Redesigning a minibinder for an Acetobacter YtkA-like protein

The binder covers a patch of strands and adjoining loops on a YtkA-like domain-containing protein from Acetobacter, where nonpolar side chains mix with polar and acidic ones. All structures and binding effects described here come from computer prediction, not from experiment.

Target sequence: MADFTFKRGTTFLITCIVQDRTGVPVDLGRVRVAADLRDAQNTLIAPLEASVVPDQPGTYTLAYPGDTSGWPLTVLRTDVQFTDLDGTIMQTQTITIAVVDRVTQ

Starting binder, 90 residues: SLLEERRRAIERIKEVLIEILELMKEEGVDTPGFDPKKWGPSGSPEELALYYRFFKVLAKVFEANIDDYSPRLQALMRKFVRLFKERLEQ

The two are predicted to dock like this:
Amino acid sequence: MADFTFKRGTTFLITCIVQDRTGVPVDLGRVRVAADLRDAQNTLIAPLEASVVPDQPGTYTLAYPGDTSGWPLTVLRTDVQFTDLDGTIMQTQTITIAVVDRVTQ
Amino acid sequence: SLLEERRRAIERIKEVLIEILELMKEEGVDTPGFDPKKWGPSGSPEELALYYRFFKVLAKVFEANIDDYSPRLQALMRKFVRLFKERLEQ
Repeated sequence: MADFTFKRGTTFLITCIVQDRTGVPVDLGRVRVAADLRDAQNTLIAPLEASVVPDQPGTYTLAYPGDTSGWPLTVLRTDVQFTDLDGTIMQTQTITIAVVDRVTQ
Repeated sequence: SLLEERRRAIERIKEVLIEILELMKEEGVDTPGFDPKKWGPSGSPEELALYYRFFKVLAKVFEANIDDYSPRLQALMRKFVRLFKERLEQ
């Protein structure tokens, strides 16, 4: 079962909050953020643009700044990798996205 | 100064983004989960760089998906992109 459904040909832009174990938003001011969208065979479908949201603690967006109409009709996977200045890597849980067609066009 | 010009540009672009989000709500279009009304004035060079990178991604997203939006949203999104390119991307 996919965590989300995404209608290809529409805008891919989602907002997320990363928190520590106590529910406190993590400081994202000095980390590198990367996210890939891949299929079940780990083929790269889209590199996602990850951005820290200004003035909102622990908040980032994942976007694809391109046309999504060519995305395959399958379940895709992504997670977010944060790398701090020391090279320590934190990886979020994997999110699954079922890509479907729009009904209304 | 250059820094003051960038601050003014960021504030102007933020105002347009607020208009975009308000119109999205009015039209029943899904809105992102960030709230630029709560963002304070831009200040340090680090904060300005963060705004630049964030607006750059939004500009790309709006351009790539412009045809999916109502004519009213398209007008605001084109204004956002134009302001970003003319005032920040130099």

The binder meets the target mainly through a long loop and its second helix. Each round makes replacements in the binder's parent sequence, the best design so far, and is judged against it.

Round 1. Problem: Should F34L/W39F/Y51F/F54V be avoided? Solution: Yes, predicted binding drops sharply. All four original aromatics rest against the target's Val53–Pro54 stretch, and Trp39 also hydrogen-bonds to target Pro54 and Gln56. The variant has no reliable pose, perhaps because so much is trimmed at once.

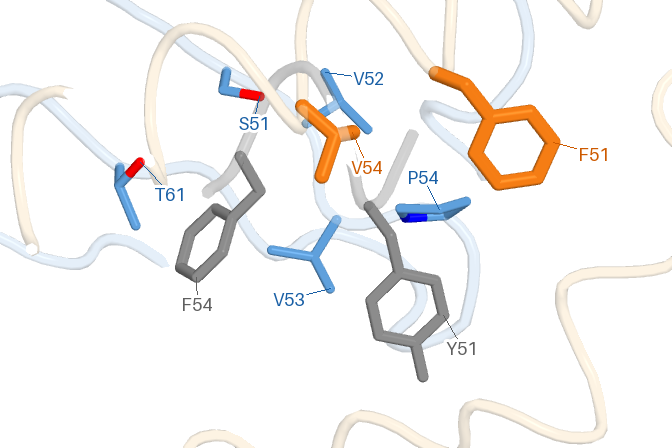
F54V and Y51F near target Val53, Pro54 and Thr61, with old side chains gray, new ones orange and target residues blue. Each close-up shows one of several predicted models, with close polar atoms joined by dashes; only those that persist from model to model count as bonds in the text.

Round 2. Problem: Is R53E/F54M a gain-of-affinity change? Solution: No, computed affinity falls steeply, and the placement becomes uncertain. Binder Arg53 has no consistent partner, but Phe54 lies against target Val53, Pro54 and Thr61. Flexible methionine may fill that space poorly, though the charge reversal could also matter.

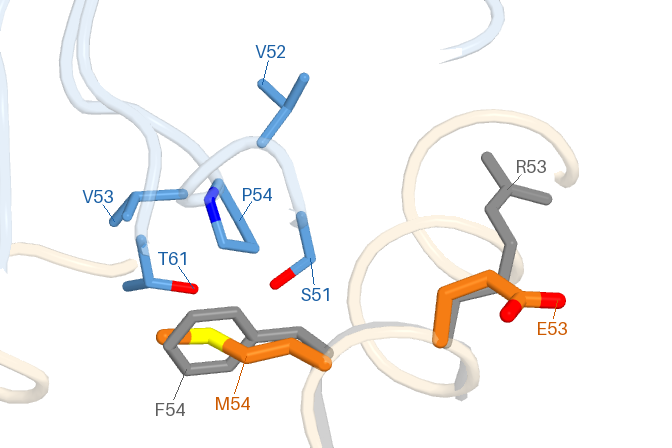
F54M and R53E beside target Ser51 to Pro54.

Round 3. Problem: Might G33M/F54L/K60F be expected to bind more poorly? Solution: Yes, far poorer binding is expected, with no dependable pose. Besides losing its ring at 54, the binder gives up Lys60's salt bridge to target Glu49. Methionine may also constrain the loop where Gly33's backbone bonds to target Thr15.

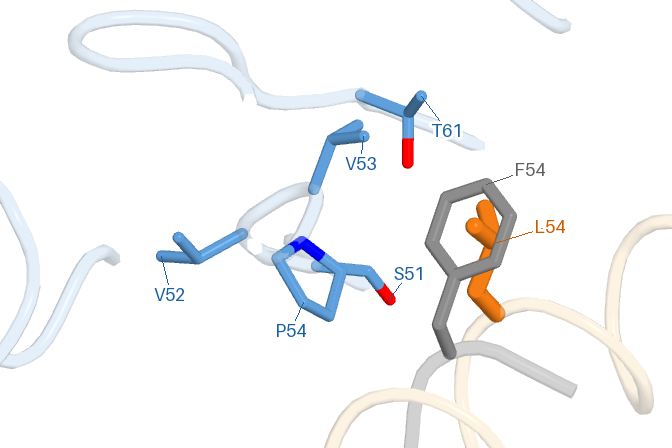
F54L near target Val53, Pro54 and Thr61.

Round 4. Problem: Is F34L/L50F/V57F/A64I likely to make the binder stickier? Solution: No, likely much less sticky. Binder Leu50, Val57 and Ala64 sit against target Val52, Glu49 and Pro65, respectively. Enlarging all three may crowd the helix off the surface, but the model finds no convincing arrangement to check this against.

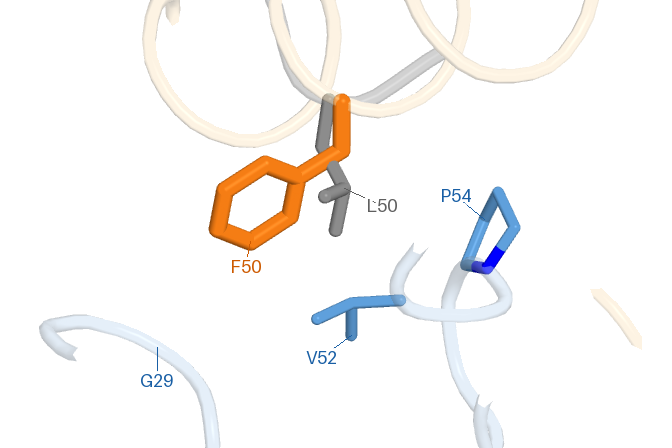
L50F overlaid on the parent's pose, near target Gly29, Val52 and Pro54.

Round 5. Problem: After K38R/V57S, does the binder bind more or less avidly? Solution: Far less avidly, the prediction suggests, and without a settled pose. Binder Lys38 only grazes target Asp55, and arginine keeps its charge. The likelier cost is swapping Val57, which leans on target Glu49, for a small polar serine.

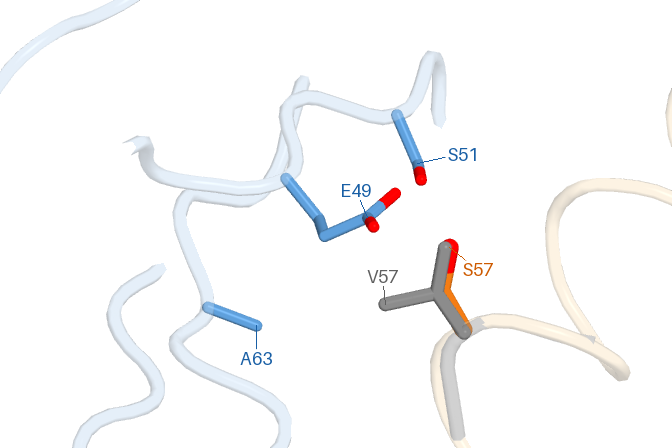
V57S overlaid on the parent's pose, near target Glu49, Ser51 and Ala63.

Round 6. Problem: After G40K/R53Y/F54L, how well does this binder bind? Solution: Probably less well than before. Binder Lys40 keeps the backbone bond to target Asp55, while Tyr53 and Leu54 both settle on target Ser51. Position 54 thereby leaves target Val53, Pro54 and Thr61, and binder Trp39 and Leu50 lose their hold on target Pro54 and Val52. New contacts, including binder Leu58 on target Leu13, apparently fail to compensate.

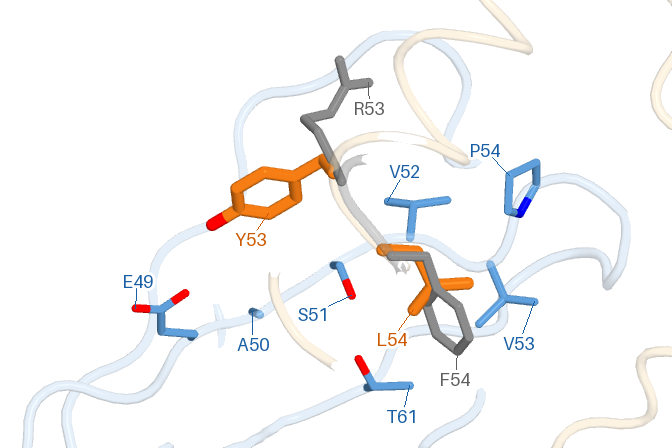
F54L and R53Y along target Glu49 to Pro54.

Round 7. Problem: Should F54L/V61F be avoided? Solution: Yes, modelled binding falls heavily and the docking is unresolved. Leucine again removes the flat ring at 54, while phenylalanine may be too bulky where binder Val61 meets target Pro65.

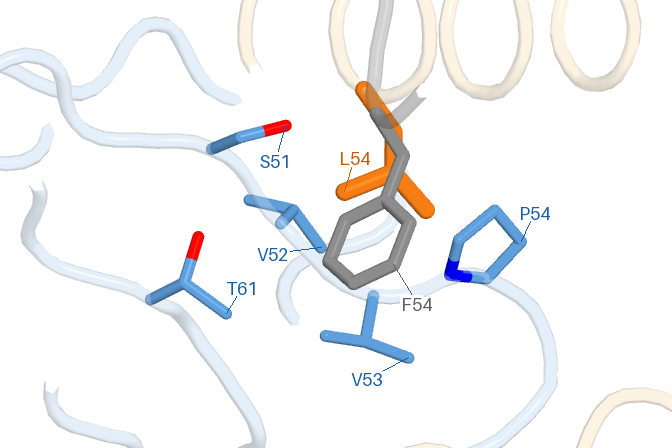
F54L beside target Ser51 to Pro54 and Thr61.

Round 8. Problem: Is F54L/D68Y/Y69T a gain-of-affinity change? Solution: No, predicted affinity is greatly reduced, with no trustworthy pose. Binder Asp68 only skims target Gly9 to Thr11, but Tyr69 hydrogen-bonds to Thr11, which shorter threonine may not reach. F54L again accompanies a loss, though it is never tested alone.

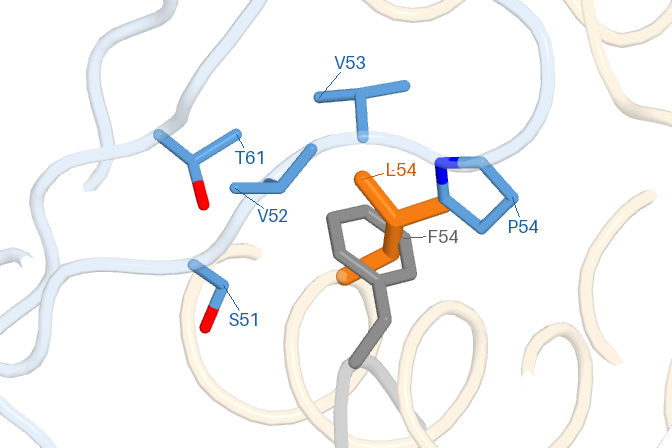
F54L overlaid on the parent's pose, near target Val53, Pro54 and Thr61.

Round 9. Problem: Might G40K/L58W/A64K be expected to bind more poorly? Solution: Yes, much poorer binding is expected. Binder Trp58 gains firmer contact with target Leu13, while Lys40 and Lys64 retain contact with target Asp55 and Pro65. However, binder Trp39 and Tyr69 lose hydrogen bonds to target Gln56 and Thr11, and Phe54 leaves target Thr61. The added bulk may shift the helix.

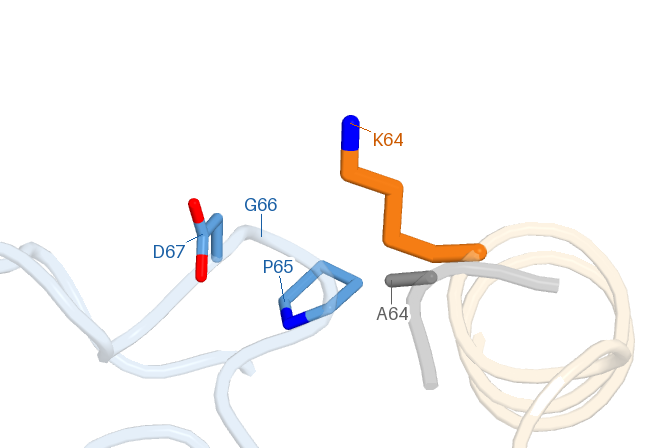
A64K beside target Pro65, Gly66 and Asp67.

Round 10. Problem: Is P32A/V61I likely to make the binder stickier? Solution: No, likely far less sticky. Binder Ala32 still touches target Leu13, and Ile61 extends beyond target Pro65 to Thr11, Ala63 and Tyr64. Only binder Phe34's contact with target Val53 disappears, so the contacts hardly explain the drop. Removing proline may loosen the loop.

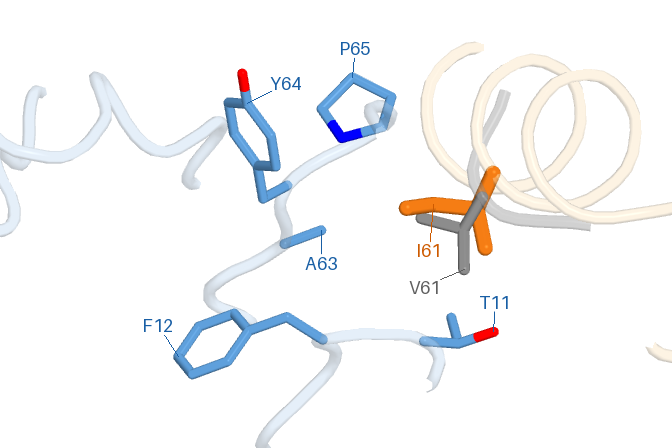
V61I near target Thr11 and Ala63 to Pro65.

Round 11. Problem: After W39M/G40K, does the binder bind more or less avidly? Solution: More avidly, according to the model, and this becomes the parent sequence. Binder Met39 merely brushes target Val53 to Gln56, giving up tryptophan's packing and hydrogen bonds, and Phe54 leaves target Thr61. Binder Lys40 keeps its backbone bond to target Asp55, Tyr51 now bonds there too, and Lys38 meets target Gln56. Lysine may suit this acidic spot, yet G40K also appears in two losing variants, so the gain belongs to the pair. As in those variants, binder Glu47 lies near the like-charged Asp55.

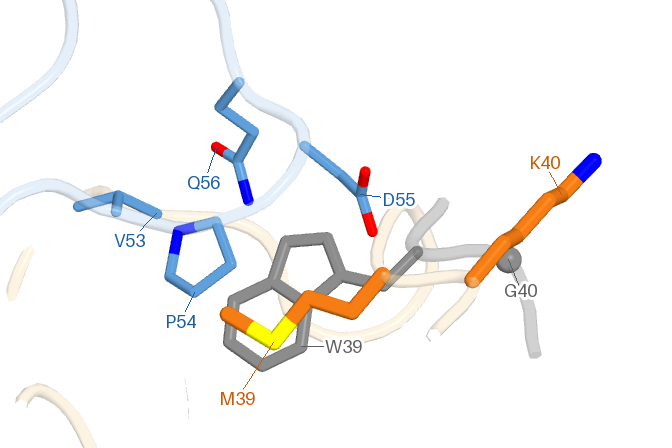
W39M and G40K beside target Val53 to Gln56.

Round 12. Problem: After L50Y/F54Y, how well does this binder bind? Solution: Probably far less well, and no clear pose emerges. Binder Leu50 now only lightly touches target Gly29, Val52 and Pro54, while Phe54 covers target Val53 and Pro54. Two larger, hydroxyl-bearing side chains may not fit here.

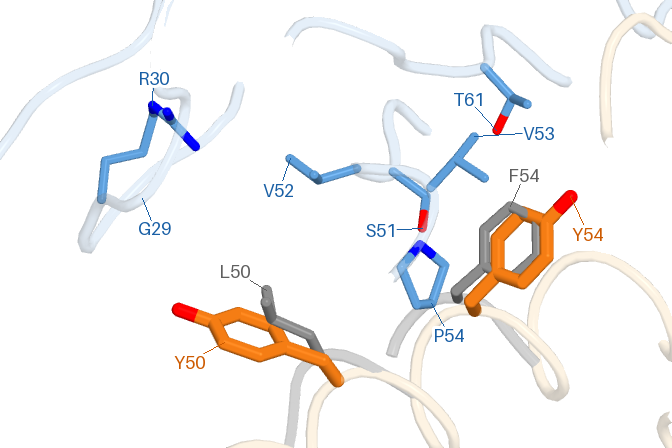
F54Y and L50Y near target Gly29 and Val52 to Pro54.

Round 13. Problem: Should P32A/M39I/K60Q/A64F be avoided? Solution: Yes, computed binding drops severely, leaving the placement in doubt. Neutral glutamine cannot reproduce binder Lys60's salt bridge to target Glu49, and Phe64 may crowd target Pro65. The loop replacements, near target Leu13 and Pro54, could also contribute.

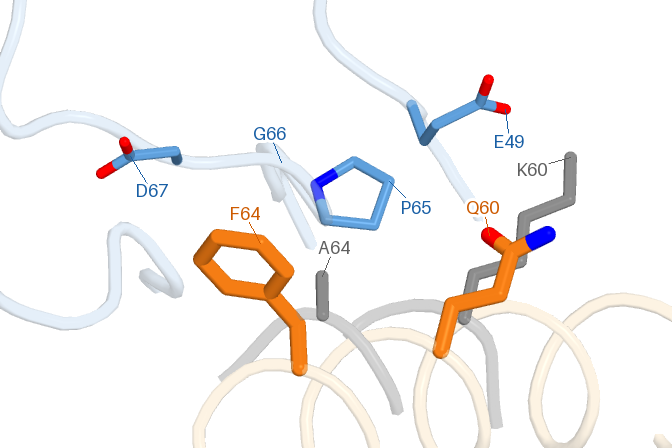
A64F and K60Q near target Glu49 and Pro65.

Round 14. Problem: Is F34I/F54Y/L58F/D68N a gain-of-affinity change? Solution: No, predicted affinity is much lower. Binder Ile34 keeps target Val53 but loses Thr61, which binder Tyr54 picks up. Binder Phe58 presses more firmly on target Leu13, Asn68 remains marginal, and Lys38 leaves target Gln56. These modest shifts do not account for so large a loss.

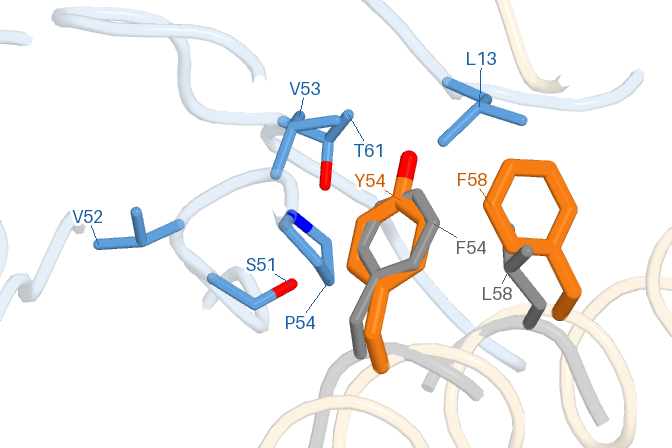
F54Y and L58F near target Leu13, Val53, Pro54 and Thr61.

Round 15. Problem: Might L2S/E47R/D68N be expected to bind more poorly? Solution: No, it should bind better, and all three replacements are carried forward. Binder Arg47 turns a like-charge encounter with target Asp55 into a salt bridge. Binder Asn68 hydrogen-bonds to the backbone of target Gly9, which aspartate only skimmed, while position 2 stays out of the interface. The charge reversal is a plausible cause, though it is not isolated.

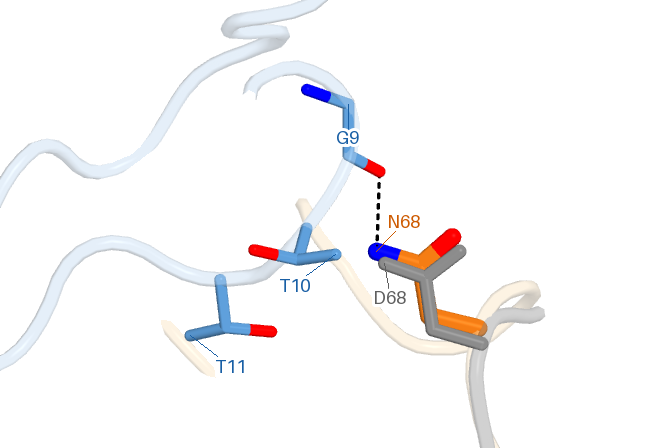
D68N beside target Gly9, Thr10 and Thr11.

Round 16. Problem: Is F34L/Y51F/F54H/K60R likely to make the binder stickier? Solution: Yes, likely stickier, and the set is kept. Binder His54 still covers target Val53 and Pro54 and trades Thr61 for a hydrogen bond to Ser51, suggesting that a compact polar ring suits this site. Binder Leu34 exchanges target Thr61 for Thr15, Phe51 keeps target Pro54 but drops the Asp55 bond, and Arg60 preserves the bridge to target Glu49. Binder Gly33 gains a backbone bond to target Gln56, and Val61 moves from target Pro65 to Leu13 and Ala63. F34L and Y51F also appear in a losing set in round 1, so context seems to matter.

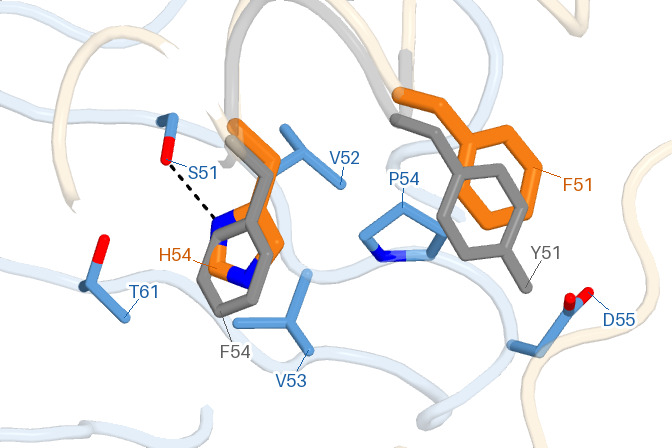
F54H and Y51F along target Ser51 to Asp55.

The best design combines rounds 11, 15 and 16. It is predicted to bind far better than the starting binder, with a confidently modelled interface.

Final sequence: SSLEERRRAIERIKEVLIEILELMKEEGVDTPGLDPKKMKPSGSPERLALFYRHFKVLARVFEANIDNYSPRLQALMRKFVRLFKERLEQ

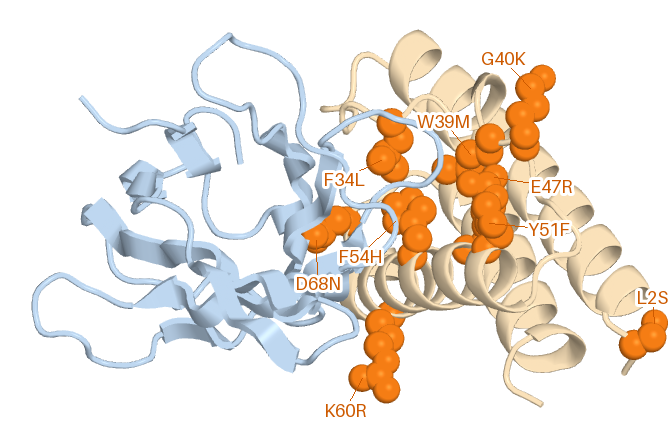
The final complex, with the target pale blue, the binder pale orange and side chains that differ from the start as orange spheres.

What does this target want from a binder? The predictions favor nonpolar cover for target Val52 to Pro54 from binder Leu34, Leu50 and Phe51, alongside a compact ring at 54, preferably a histidine that bonds to target Ser51. They favor positive side chains at binder 47 and 60, facing target Asp55 and Glu49. The loop's backbone at binder 33, 35 and 40 bonds to target Thr15, Gln56 and Asp55, while binder Pro32, Leu58 and Val61 cover target Leu13. At the helix's end, binder Asn65, Asn68 and Tyr69 supply hydrogen bonds to target Thr11 and the Tyr64 backbone.

The predictions disfavor extra bulk at binder 50, 57, 58, 61 and 64, an aliphatic residue or tyrosine at 54, and losing Pro32 or the charge at 60. Because every round changes several residues, these preferences are inferred from combinations.